# Fitting a nanobody to a helical site on a DUF1311 protein

This site poses a problem of mixed chemistry. Its helices set greasy leucine, valine and alanine side chains among charged and polar ones, so a binder must cover nonpolar surface without stranding groups that need hydrogen bonds. The target is a DUF1311 domain-containing protein from Enterobacterales. All structures and binding changes here are computed, and none is confirmed by measurement.

Target sequence: MGVWLTLLLCAPAHAASFNCGLAEQADERAICADPYLSEQDVRLATTYHRLREHLLMGGRAALQDEQEAWLRQRRQCGADRACLQQQYTVRQQALDALYRQHRQPE

Starting nanobody: QVQLVESGGGLVQPRGSLRLSCAASGFTFNFSYVSWYRQAPGKEREMVSTIYFLSGGTNYSDSVKGRFTISRDNAKNTVYLHMNSLKPEDTAVYYCNAAFGSKDPWGQGTQVTVSS

The two are predicted to dock like this:
């Protein structure tokens, strides 16, 4: 991995929701190395944080527990790109559906 | 203390169906998720399917997608794995795993054998 590729993979502290320079886990390193997975990570994190803003205290605690469990399952993918891609696709769909349910009605 | 008990395993012919149950005792409705895993002899344990309780989301491994369905019955505090179109490759011990507070309890497993 060249210096240019390393800068691309690490420049997205903006493209991943976590600090890629401090990534030690195999799944985190793989996400940082793949611009598509990094974009999916930021998208998911954005949806997650917006959900927290719309949920009451009990709902926020449950969402946090669910997200921590999902992160543990993502970690089990290791560096397997197909596994990671499926985790993000499915999780994003579930969070999007939940967010639509909790937006304020007009 | 929460305990998980799997049931419903057995011997089945190829293309047959089984329904596994993961019943929880102790406290109800506190899980963040329930997952089914399986482990065949000489292989690593692998995730099969997960259901997340807040979002209602489900997840399936590629090897079972389209054939297995995970569901829950809150009144019975039970999660089901509906297995259809079973193949010899599905032969394994199936375990359920759940998130409960800071602990992730596992059941003892139920054997599924699909004859070749």
């Amino acid at each position: 991995m060249g210096v240019w590729l390393t800068l691309l993979l690490c420049a997205p502290a903006h493209a991943a929701s976590f600090n890629c320079g401090l990534a030690e886990q195999a799944d985190e390193r793989a996400i940082c190395a793949d611009p598509y997975l990094s974009e999916q990570d930021v998208r998911l994190a954005t949806t997650y944080h917006r959900l927290r803003e719309h949920l009451l205290m009990g709902g926020r605690a449950a969402l946090q527990d669910e997200q921590e469990a999902w992160l543990r399952q993502r970690r089990q993918c290791g560096a397997d790109r197909a596994c990671l891609q499926q985790q993000y696709t499915v999780r994003q769909q579930a969070l999007d559906a939940l967010y639509r349910q909790h937006r304020q009605p007009e | 203390q929460v305990q998980l008990v799997e049931s419903g395993g057995g011997l089945v012919q190829p293309r047959g169906s089984l329904r596994l149950s993961c019943a929880a005792s102790g406290f109800t409705f506190n899980f963040s998720y329930v997952s089914w895993y399986r482990q065949a002899p000489g292989k690593e344990r692998e995730m099969v399917s997960t259901i997340y309780f807040l979002s209602g989301g489900t997840n399936y491994s590629d090897s079972v997608k389209g054939r297995f369905t995970i569901s829950r019955d809150n009144a019975k505090n039970t999660v089901y794995l509906h297995m259809n179109s079973l193949k010899p490759e599905d032969t394994a011990v199936y375990y359920c795993n759940a998130a409960f507070g800071s602990k992730d309890p596992w059941g003892q497993g139920t054997q599924v054998t699909v004859s070749s």

Numbering is sequential along each chain rather than by an antibody scheme. Substitutions are always in the binder, and each variant is built on and compared with the baseline, the best design so far.

## Ile33, Val57 and Thr104

Is predicted binding preserved, improved or reduced after changing tyrosine 33 to isoleucine, glycine 57 to valine and aspartate 104 to threonine? Greatly improved, and this becomes the baseline.

In CDR1, Tyr33 rests on target Ala69, whereas Ile33 also reaches Glu66 and Trp70. Val57 in CDR2 turns a glancing contact with target Ala94 into packing, and Thr104 in CDR3 grazes target Arg72. The pose shifts, moving binder Tyr52 from target Trp70 and Gln73 to Val90 and Ala94. Better nonpolar fit may explain the gain, though no substitution is isolated.

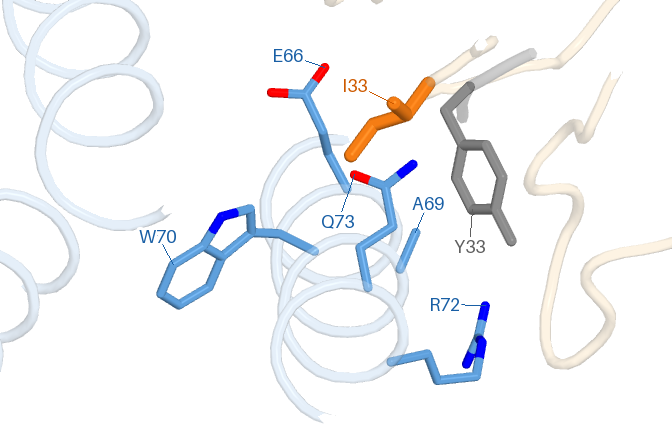
Tyrosine 33 (gray) to isoleucine (orange), with target Glu66, Ala69, Trp70, Arg72 and Gln73 (blue). Each close-up shows one of several predicted models, with close polar atoms joined by dashes; the description keeps to bonds found in a majority of the models.

## Leu97 and Gly102

Does changing asparagine 97 to leucine and serine 102 to glycine gain or lose predicted affinity? It loses affinity, so the baseline stays.

Both CDR3 positions only brush the target, before and after. Leucine may suit the nearby target glutamines poorly, and binder Ser55 loses a backbone hydrogen bond to target Gln101.

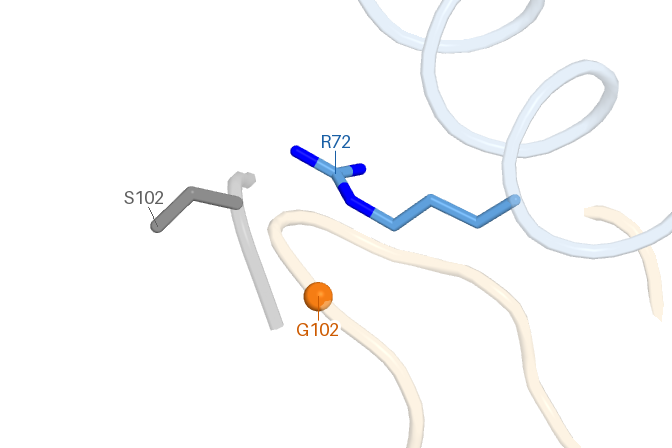
Serine 102 to glycine, beside target Arg72.

## Tyr32 and Asn52

Would serine 32 to tyrosine with tyrosine 52 to asparagine make the binder better? Probably not; it looks far worse and is dropped.

No reliable pose emerges. In the baseline, Ser32 lies against target Glu66 and Tyr52 against Val90 and Ala94, a nonpolar patch that small, polar asparagine may cover poorly.

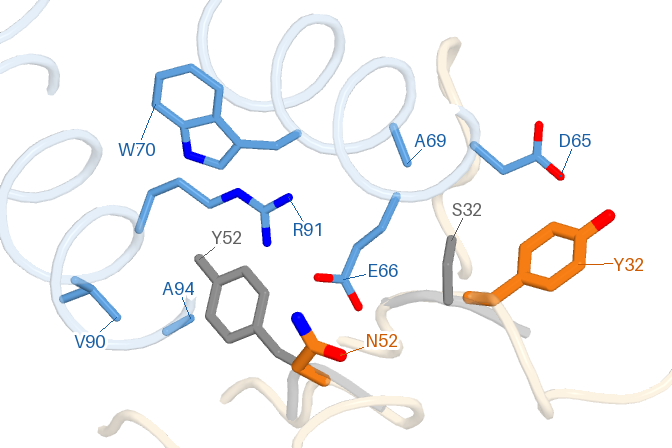
Tyrosine 52 to asparagine and serine 32 to tyrosine, overlaid on the earlier pose near target Glu66, Val90 and Ala94.

## Tyr32 and Ser100

True or false: serine 32 to tyrosine with phenylalanine 100 to serine boosts predicted affinity. True, and both are carried forward.

Tyr32 extends serine's contact with target Glu66 to Ala62 and Asp65. Ser100 skims target Glu68, Ala69 and Arg72, where phenylalanine had no steady partner, and binder Trp106 gains a hydrogen bond to target Gln76. Since Tyr32 is tolerated, Asn52 is the likelier cause of the previous loss.

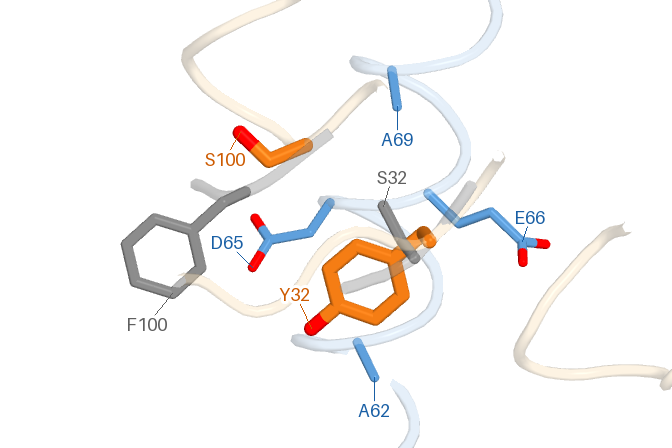
Serine 32 to tyrosine and phenylalanine 100 to serine, with target Ala62, Asp65, Glu66 and Ala69.

## Gly31 and Gly103

Is modelled binding better after phenylalanine 31 to glycine and lysine 103 to glycine, or not? Not better; it is about the same, and the baseline stands.

Neither old side chain grips the target, and the glycines merely skim it. Changes elsewhere may cancel: binder Asn59 gains a hydrogen bond to target Gln86, while binder Ser35 loses one to target Gln73.

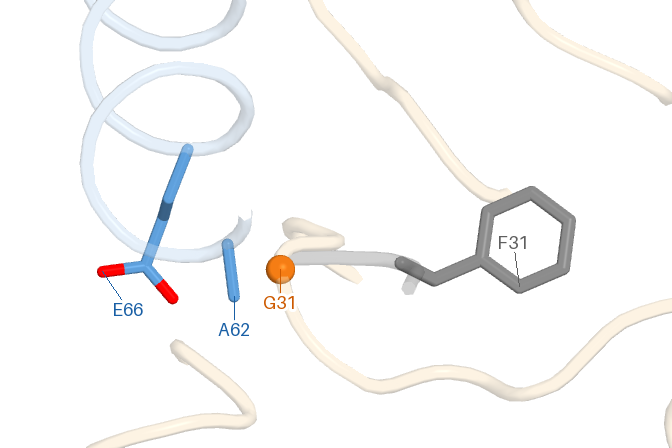
Phenylalanine 31 to glycine near target Ala62 and Glu66, with the old binder overlaid on the new pose.

## Ile29 and Asp103

Is predicted binding preserved, improved or reduced after phenylalanine 29 to isoleucine and lysine 103 to aspartate? Improved, giving a new baseline.

Position 29 has no steady contact either way. Aspartate may suit target Arg72 better than a positive lysine, although both only graze it. Binder framework residue Met47 gains packing on target Val90 and a backbone hydrogen bond to Gln86, so the benefit could be indirect.

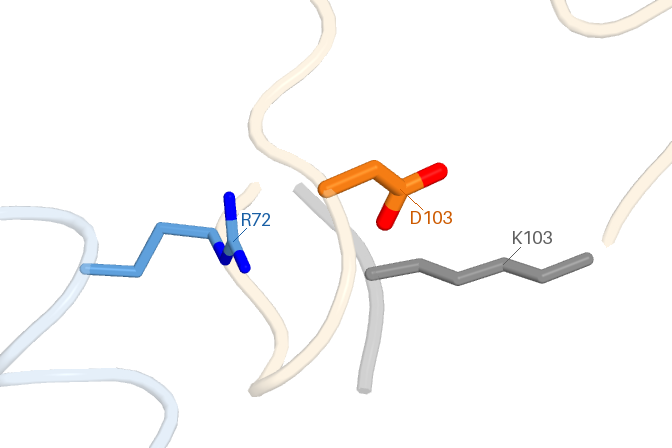
Lysine 103 to aspartate, beside target Arg72.

## Asp52 and Pro53

Does tyrosine 52 to aspartate with phenylalanine 53 to proline gain or lose predicted affinity? It loses heavily and is discarded.

The variant has no dependable pose. Aspartate would put a negative charge where Tyr52 packs against target Glu66, Val90, Arg91 and Ala94. Proline removes Phe53's ring and, lacking an amide hydrogen, may break its backbone bond to target Glu66.

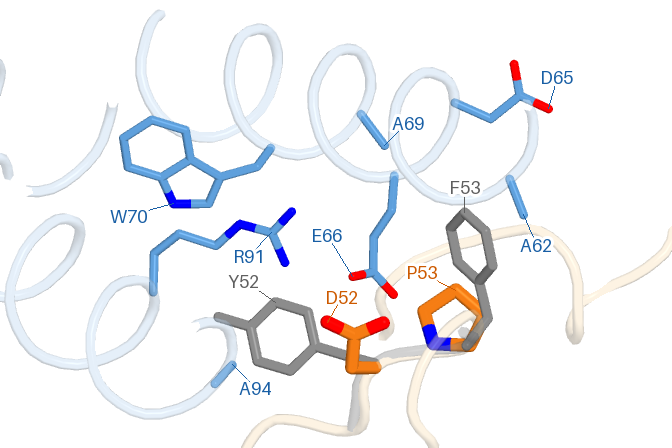
Tyrosine 52 to aspartate and phenylalanine 53 to proline, overlaid on the earlier pose near target Asp65, Glu66, Arg91 and Ala94.

## Lys52 and Tyr97

Would tyrosine 52 to lysine with asparagine 97 to tyrosine make the binder better? Probably not; it looks far worse, and the baseline holds.

The pose becomes uncertain. Lysine could in principle pair with target Glu66, but it lacks a flat packing face. Tyr97 may also crowd target Gln73 and Gln76, which asparagine only brushes.

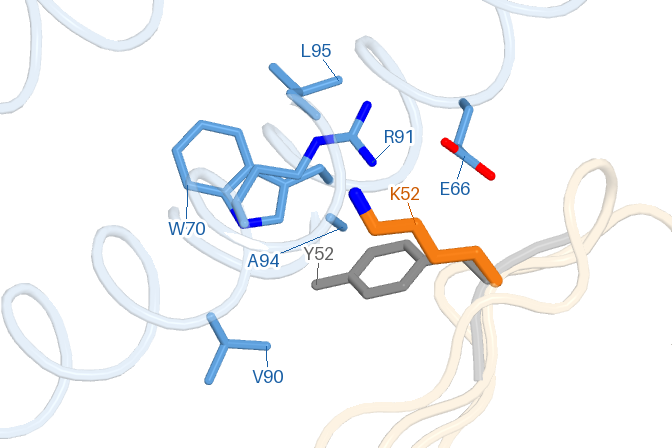
Tyrosine 52 to lysine, overlaid on the earlier pose near target Glu66, Val90, Arg91 and Ala94.

## Gln52 and Phe100

True or false: tyrosine 52 to glutamine with serine 100 to phenylalanine boosts predicted affinity. False; it falls steeply, and neither is kept.

No convincing pose forms. Earlier baselines dock with Phe100, so suspicion falls more on losing Tyr52's ring against target Val90 and Ala94, even to a neutral side chain.

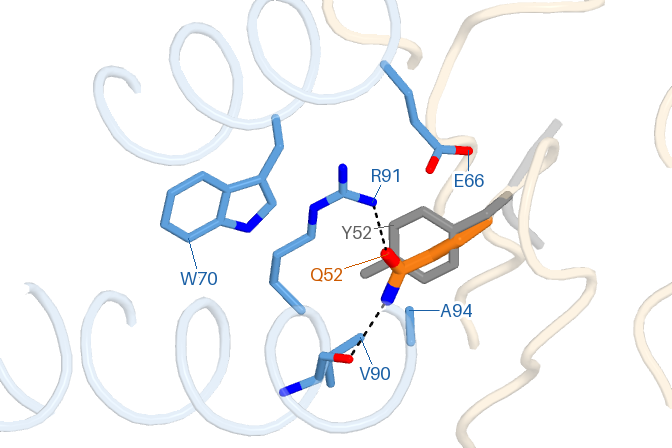
Tyrosine 52 to glutamine, with target Glu66, Trp70, Val90, Arg91 and Ala94.

## Ile100 and Asn101

Is modelled binding better after serine 100 to isoleucine and glycine 101 to asparagine, or not? It is much worse, so the baseline remains.

The backbone hydrogen bond from Gly101 to target Arg72 gives way to bonds from binder Ala99 and Ile100. Meanwhile, binder Thr104 and Trp106 lose their hydrogen bonds to target Gln76, suggesting a costly rearrangement of CDR3.

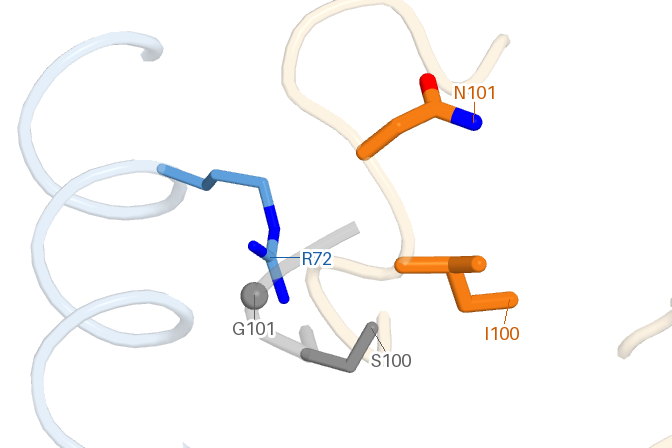
Glycine 101 to asparagine and serine 100 to isoleucine near target Arg72, with the old binder overlaid on the new pose.

## Val54 and Pro99

Is predicted binding preserved, improved or reduced after leucine 54 to valine and alanine 99 to proline? Sharply reduced, and both are dropped.

Leu54 in CDR2 reaches target Ala62, Leu63 and Leu98, but the shorter valine misses the leucines. Pro99 packs on target Ala69, Arg72 and Gln73, more closely than alanine, yet binder Met47 leaves target Gln86 and Val90. The lost nonpolar packing may outweigh the additions.

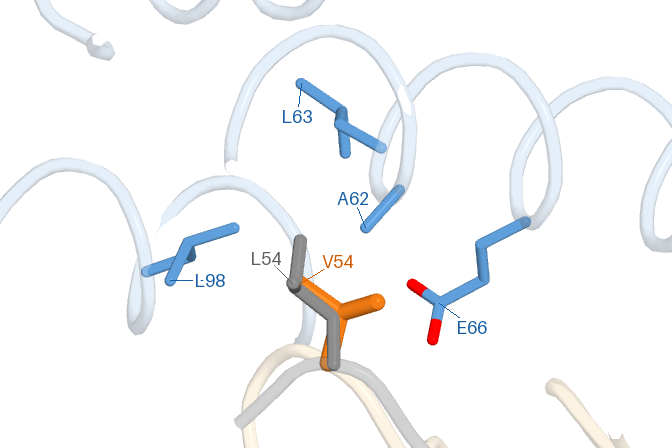
Leucine 54 to valine, with target Ala62, Leu63, Glu66 and Leu98.

## Phe54 and Ile101

Does leucine 54 to phenylalanine with glycine 101 to isoleucine gain or lose predicted affinity? It gains affinity and becomes the baseline.

Phe54 keeps leucine's contacts and adds packing on target Leu55, Gly59 and Glu66, apparently filling this greasy patch more fully. Ile101 retains the backbone bond to target Arg72 and leans on Asp65. Either substitution could contribute.

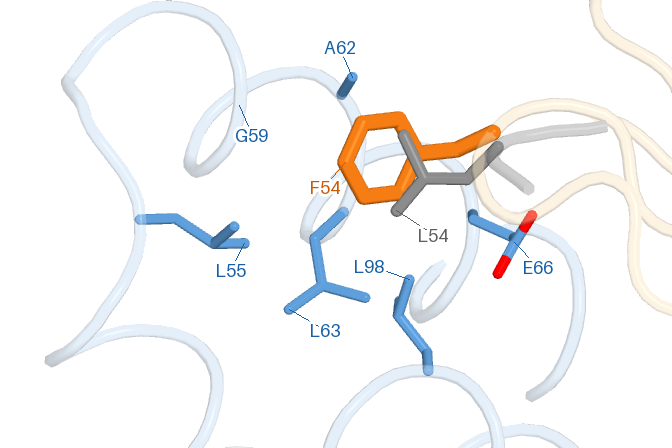
Leucine 54 to phenylalanine, with target Leu55, Gly59, Ala62, Leu63, Glu66 and Leu98.

## Tyr54 and Val101

Would phenylalanine 54 to tyrosine with isoleucine 101 to valine make the binder better? Probably not; it looks about level, so the baseline stays.

Tyr54 keeps phenylalanine's contacts except target Leu55, and Val101 reproduces isoleucine's. Preserving a ring and a branched side chain seems sufficient.

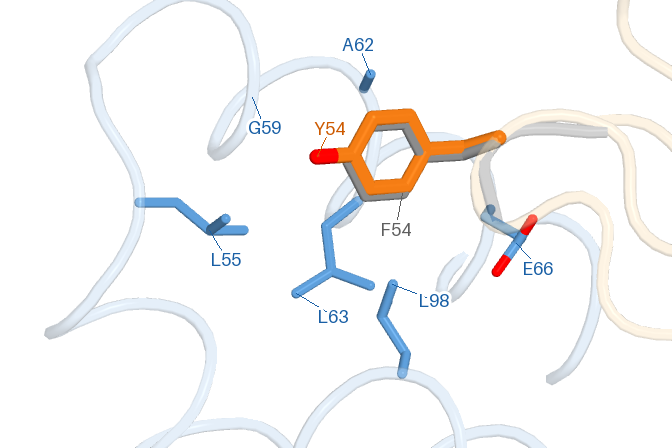
Phenylalanine 54 to tyrosine, with target Leu55, Ala62, Leu63 and Leu98.

## Tyr59 and Ile100

True or false: asparagine 59 to tyrosine with serine 100 to isoleucine boosts predicted affinity. False; it goes down, and neither is kept.

Tyr59 in CDR2 still packs on target Val90 but loses asparagine's hydrogen bond to Gln93. Ile100 again bonds to target Arg72 through its backbone, while binder Tyr37 loses its bond to target Gln87. The missing glutamine bonds may explain the decline.

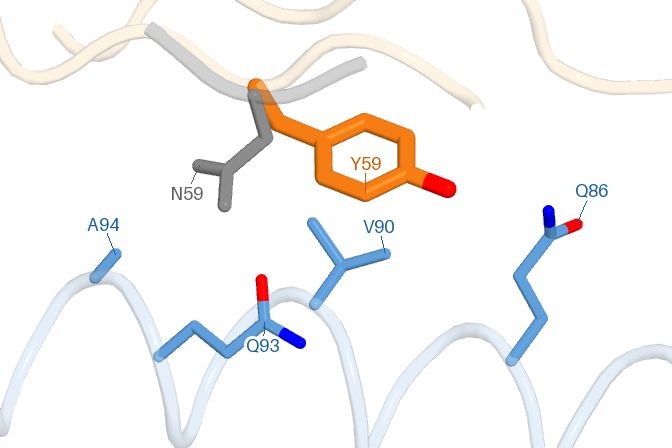
Asparagine 59 to tyrosine, with target Gln86, Val90, Gln93 and Ala94.

## Ile99 and Thr103

Is modelled binding better after alanine 99 to isoleucine and aspartate 103 to threonine, or not? It is far worse, and the baseline holds.

No trustworthy pose remains. Ala99 only grazes target Ala69 and Gln73, and Asp103 target Arg72, so contacts explain little. Isoleucine may simply be too bulky here.

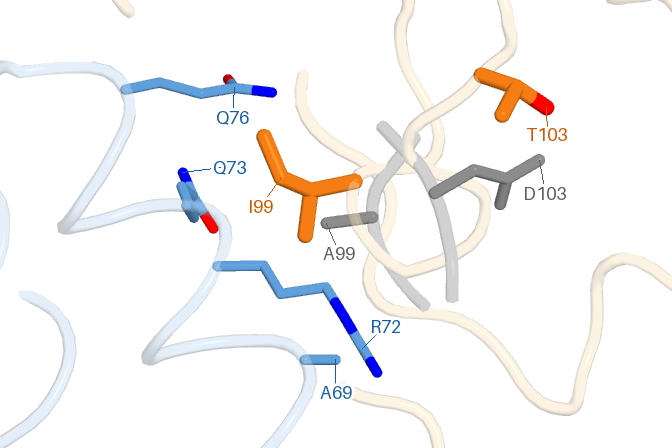
Alanine 99 to isoleucine and aspartate 103 to threonine, with target Ala69, Arg72, Gln73 and Gln76.

## Tyr54 and Pro55

Is predicted binding preserved, improved or reduced after phenylalanine 54 to tyrosine and serine 55 to proline? Greatly reduced, so the pair is discarded.

The pose is unresolved. Tyr54 is tolerated alongside Val101, which points to proline. Ser55 packs on target Leu98 and makes a backbone hydrogen bond to Glu66, which proline probably cannot supply.

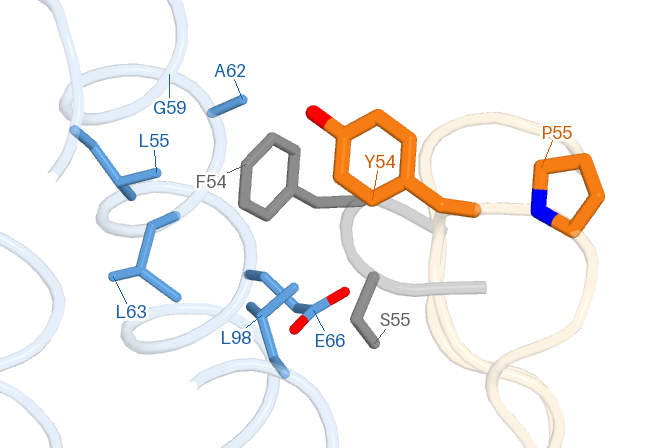
Phenylalanine 54 to tyrosine and serine 55 to proline, overlaid on the earlier pose near target Leu63, Glu66 and Leu98.

## Lys52 and Phe97

Does tyrosine 52 to lysine with asparagine 97 to phenylalanine gain or lose predicted affinity? It loses a great deal, leaving the baseline in place.

The variant finds no settled pose. It gives up Tyr52's ring against target Glu66, Arg91 and Ala94, and phenylalanine cannot reproduce Asn97's hydrogen bond to target Gln73.

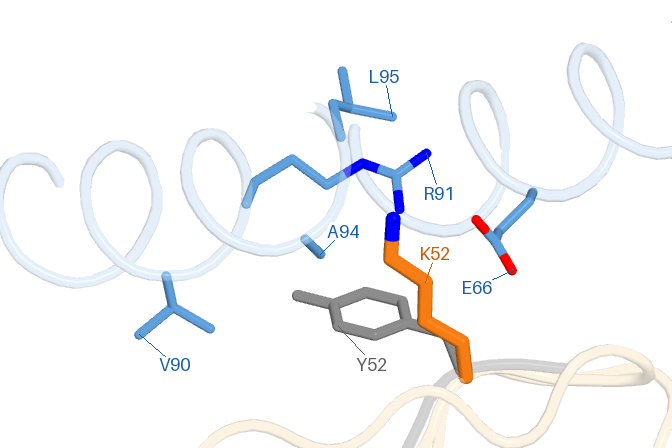
Tyrosine 52 to lysine, overlaid on the earlier pose near target Glu66, Arg91 and Ala94.

## Phe100 and Lys103

Would serine 100 to phenylalanine with aspartate 103 to lysine make the binder better? Probably not; it looks far worse and is dropped.

These reversions leave no credible pose. Phenylalanine might crowd the current loop, and lysine might repel target Arg72. Both appear in earlier docked baselines, however, so the size of the loss is unexplained.

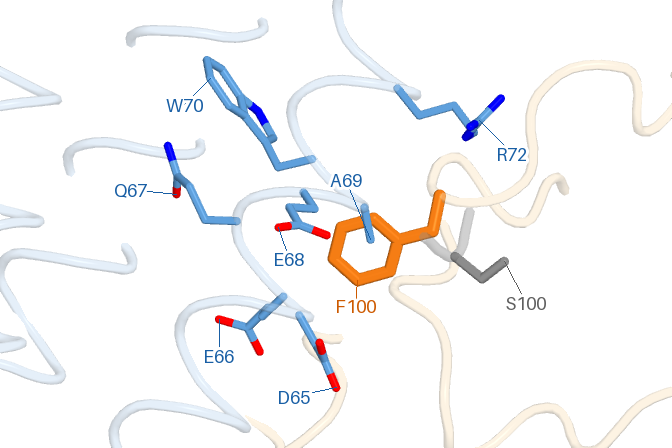
Serine 100 to phenylalanine, overlaid on the earlier pose near target Glu68, Ala69 and Arg72.

## Gly54, Ala55 and Pro100

True or false: changing phenylalanine 54 to glycine, serine 55 to alanine and serine 100 to proline boosts predicted affinity. False; it plunges, and the baseline stands.

No firm pose appears. Glycine would vacate the target patch around Leu63 and Leu98, a plausible cause, although Ala55 in the same loop or Pro100 in CDR3 could share responsibility.

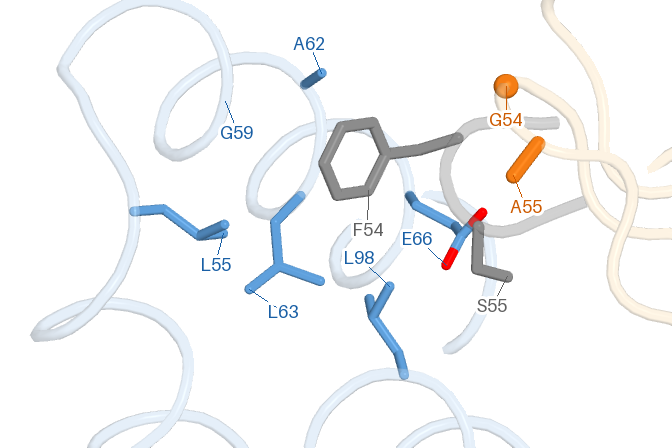
Phenylalanine 54 to glycine and serine 55 to alanine, overlaid on the earlier pose near target Leu55, Leu63, Glu66 and Leu98.

## What this target wants from a binder

The best design is the variant that introduces Phe54 and Ile101. It is predicted to bind far better than the start, with a confidently modelled interface.

Final nanobody: QVQLVESGGGLVQPRGSLRLSCAASGFTINFYIVSWYRQAPGKEREMVSTIYFFSGVTNYSDSVKGRFTISRDNAKNTVYLHMNSLKPEDTAVYYCNAASISDTPWGQGTQVTVSS

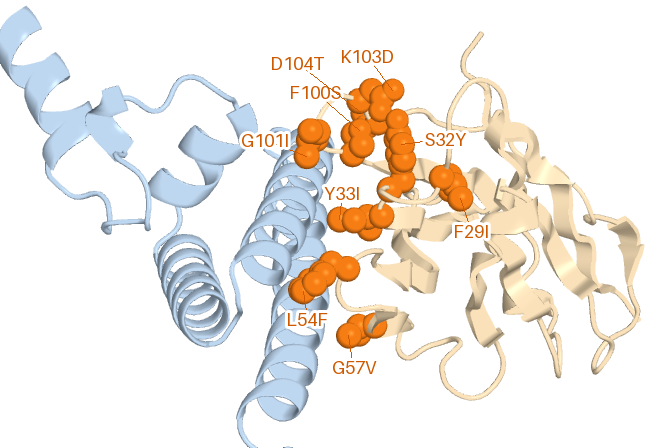
The final complex, with the target pale blue, the binder pale orange and side chains that differ from the start as orange spheres.

The predictions favor an aromatic CDR2. Binder Tyr52 lies against target Glu66, Arg91 and Ala94, and Phe53 against target Asp65, Glu66 and Ala69. Phenylalanine or tyrosine at binder position 54 covers the target's leucine patch, while the backbone of binder residues 53 to 55 hydrogen-bonds to target Glu66.

Around this core, the models favor branched nonpolar side chains at binder positions 33, 57 and 101, small ones at 99 and 100, and aspartate at 103. The target's glutamines take hydrogen-bonding partners: binder Ser35 and Asn97 for Gln73, Thr104 and Trp106 for Gln76, Tyr37 for Gln87, and Asn59 for Gln93.

Because the substitutions come in groups, these preferences are inferences. The predictions argue against replacing binder Tyr52 with a nonaromatic polar or charged residue, shrinking position 54, putting proline at 53 or 55, and adding bulk at 97, 99 or 100.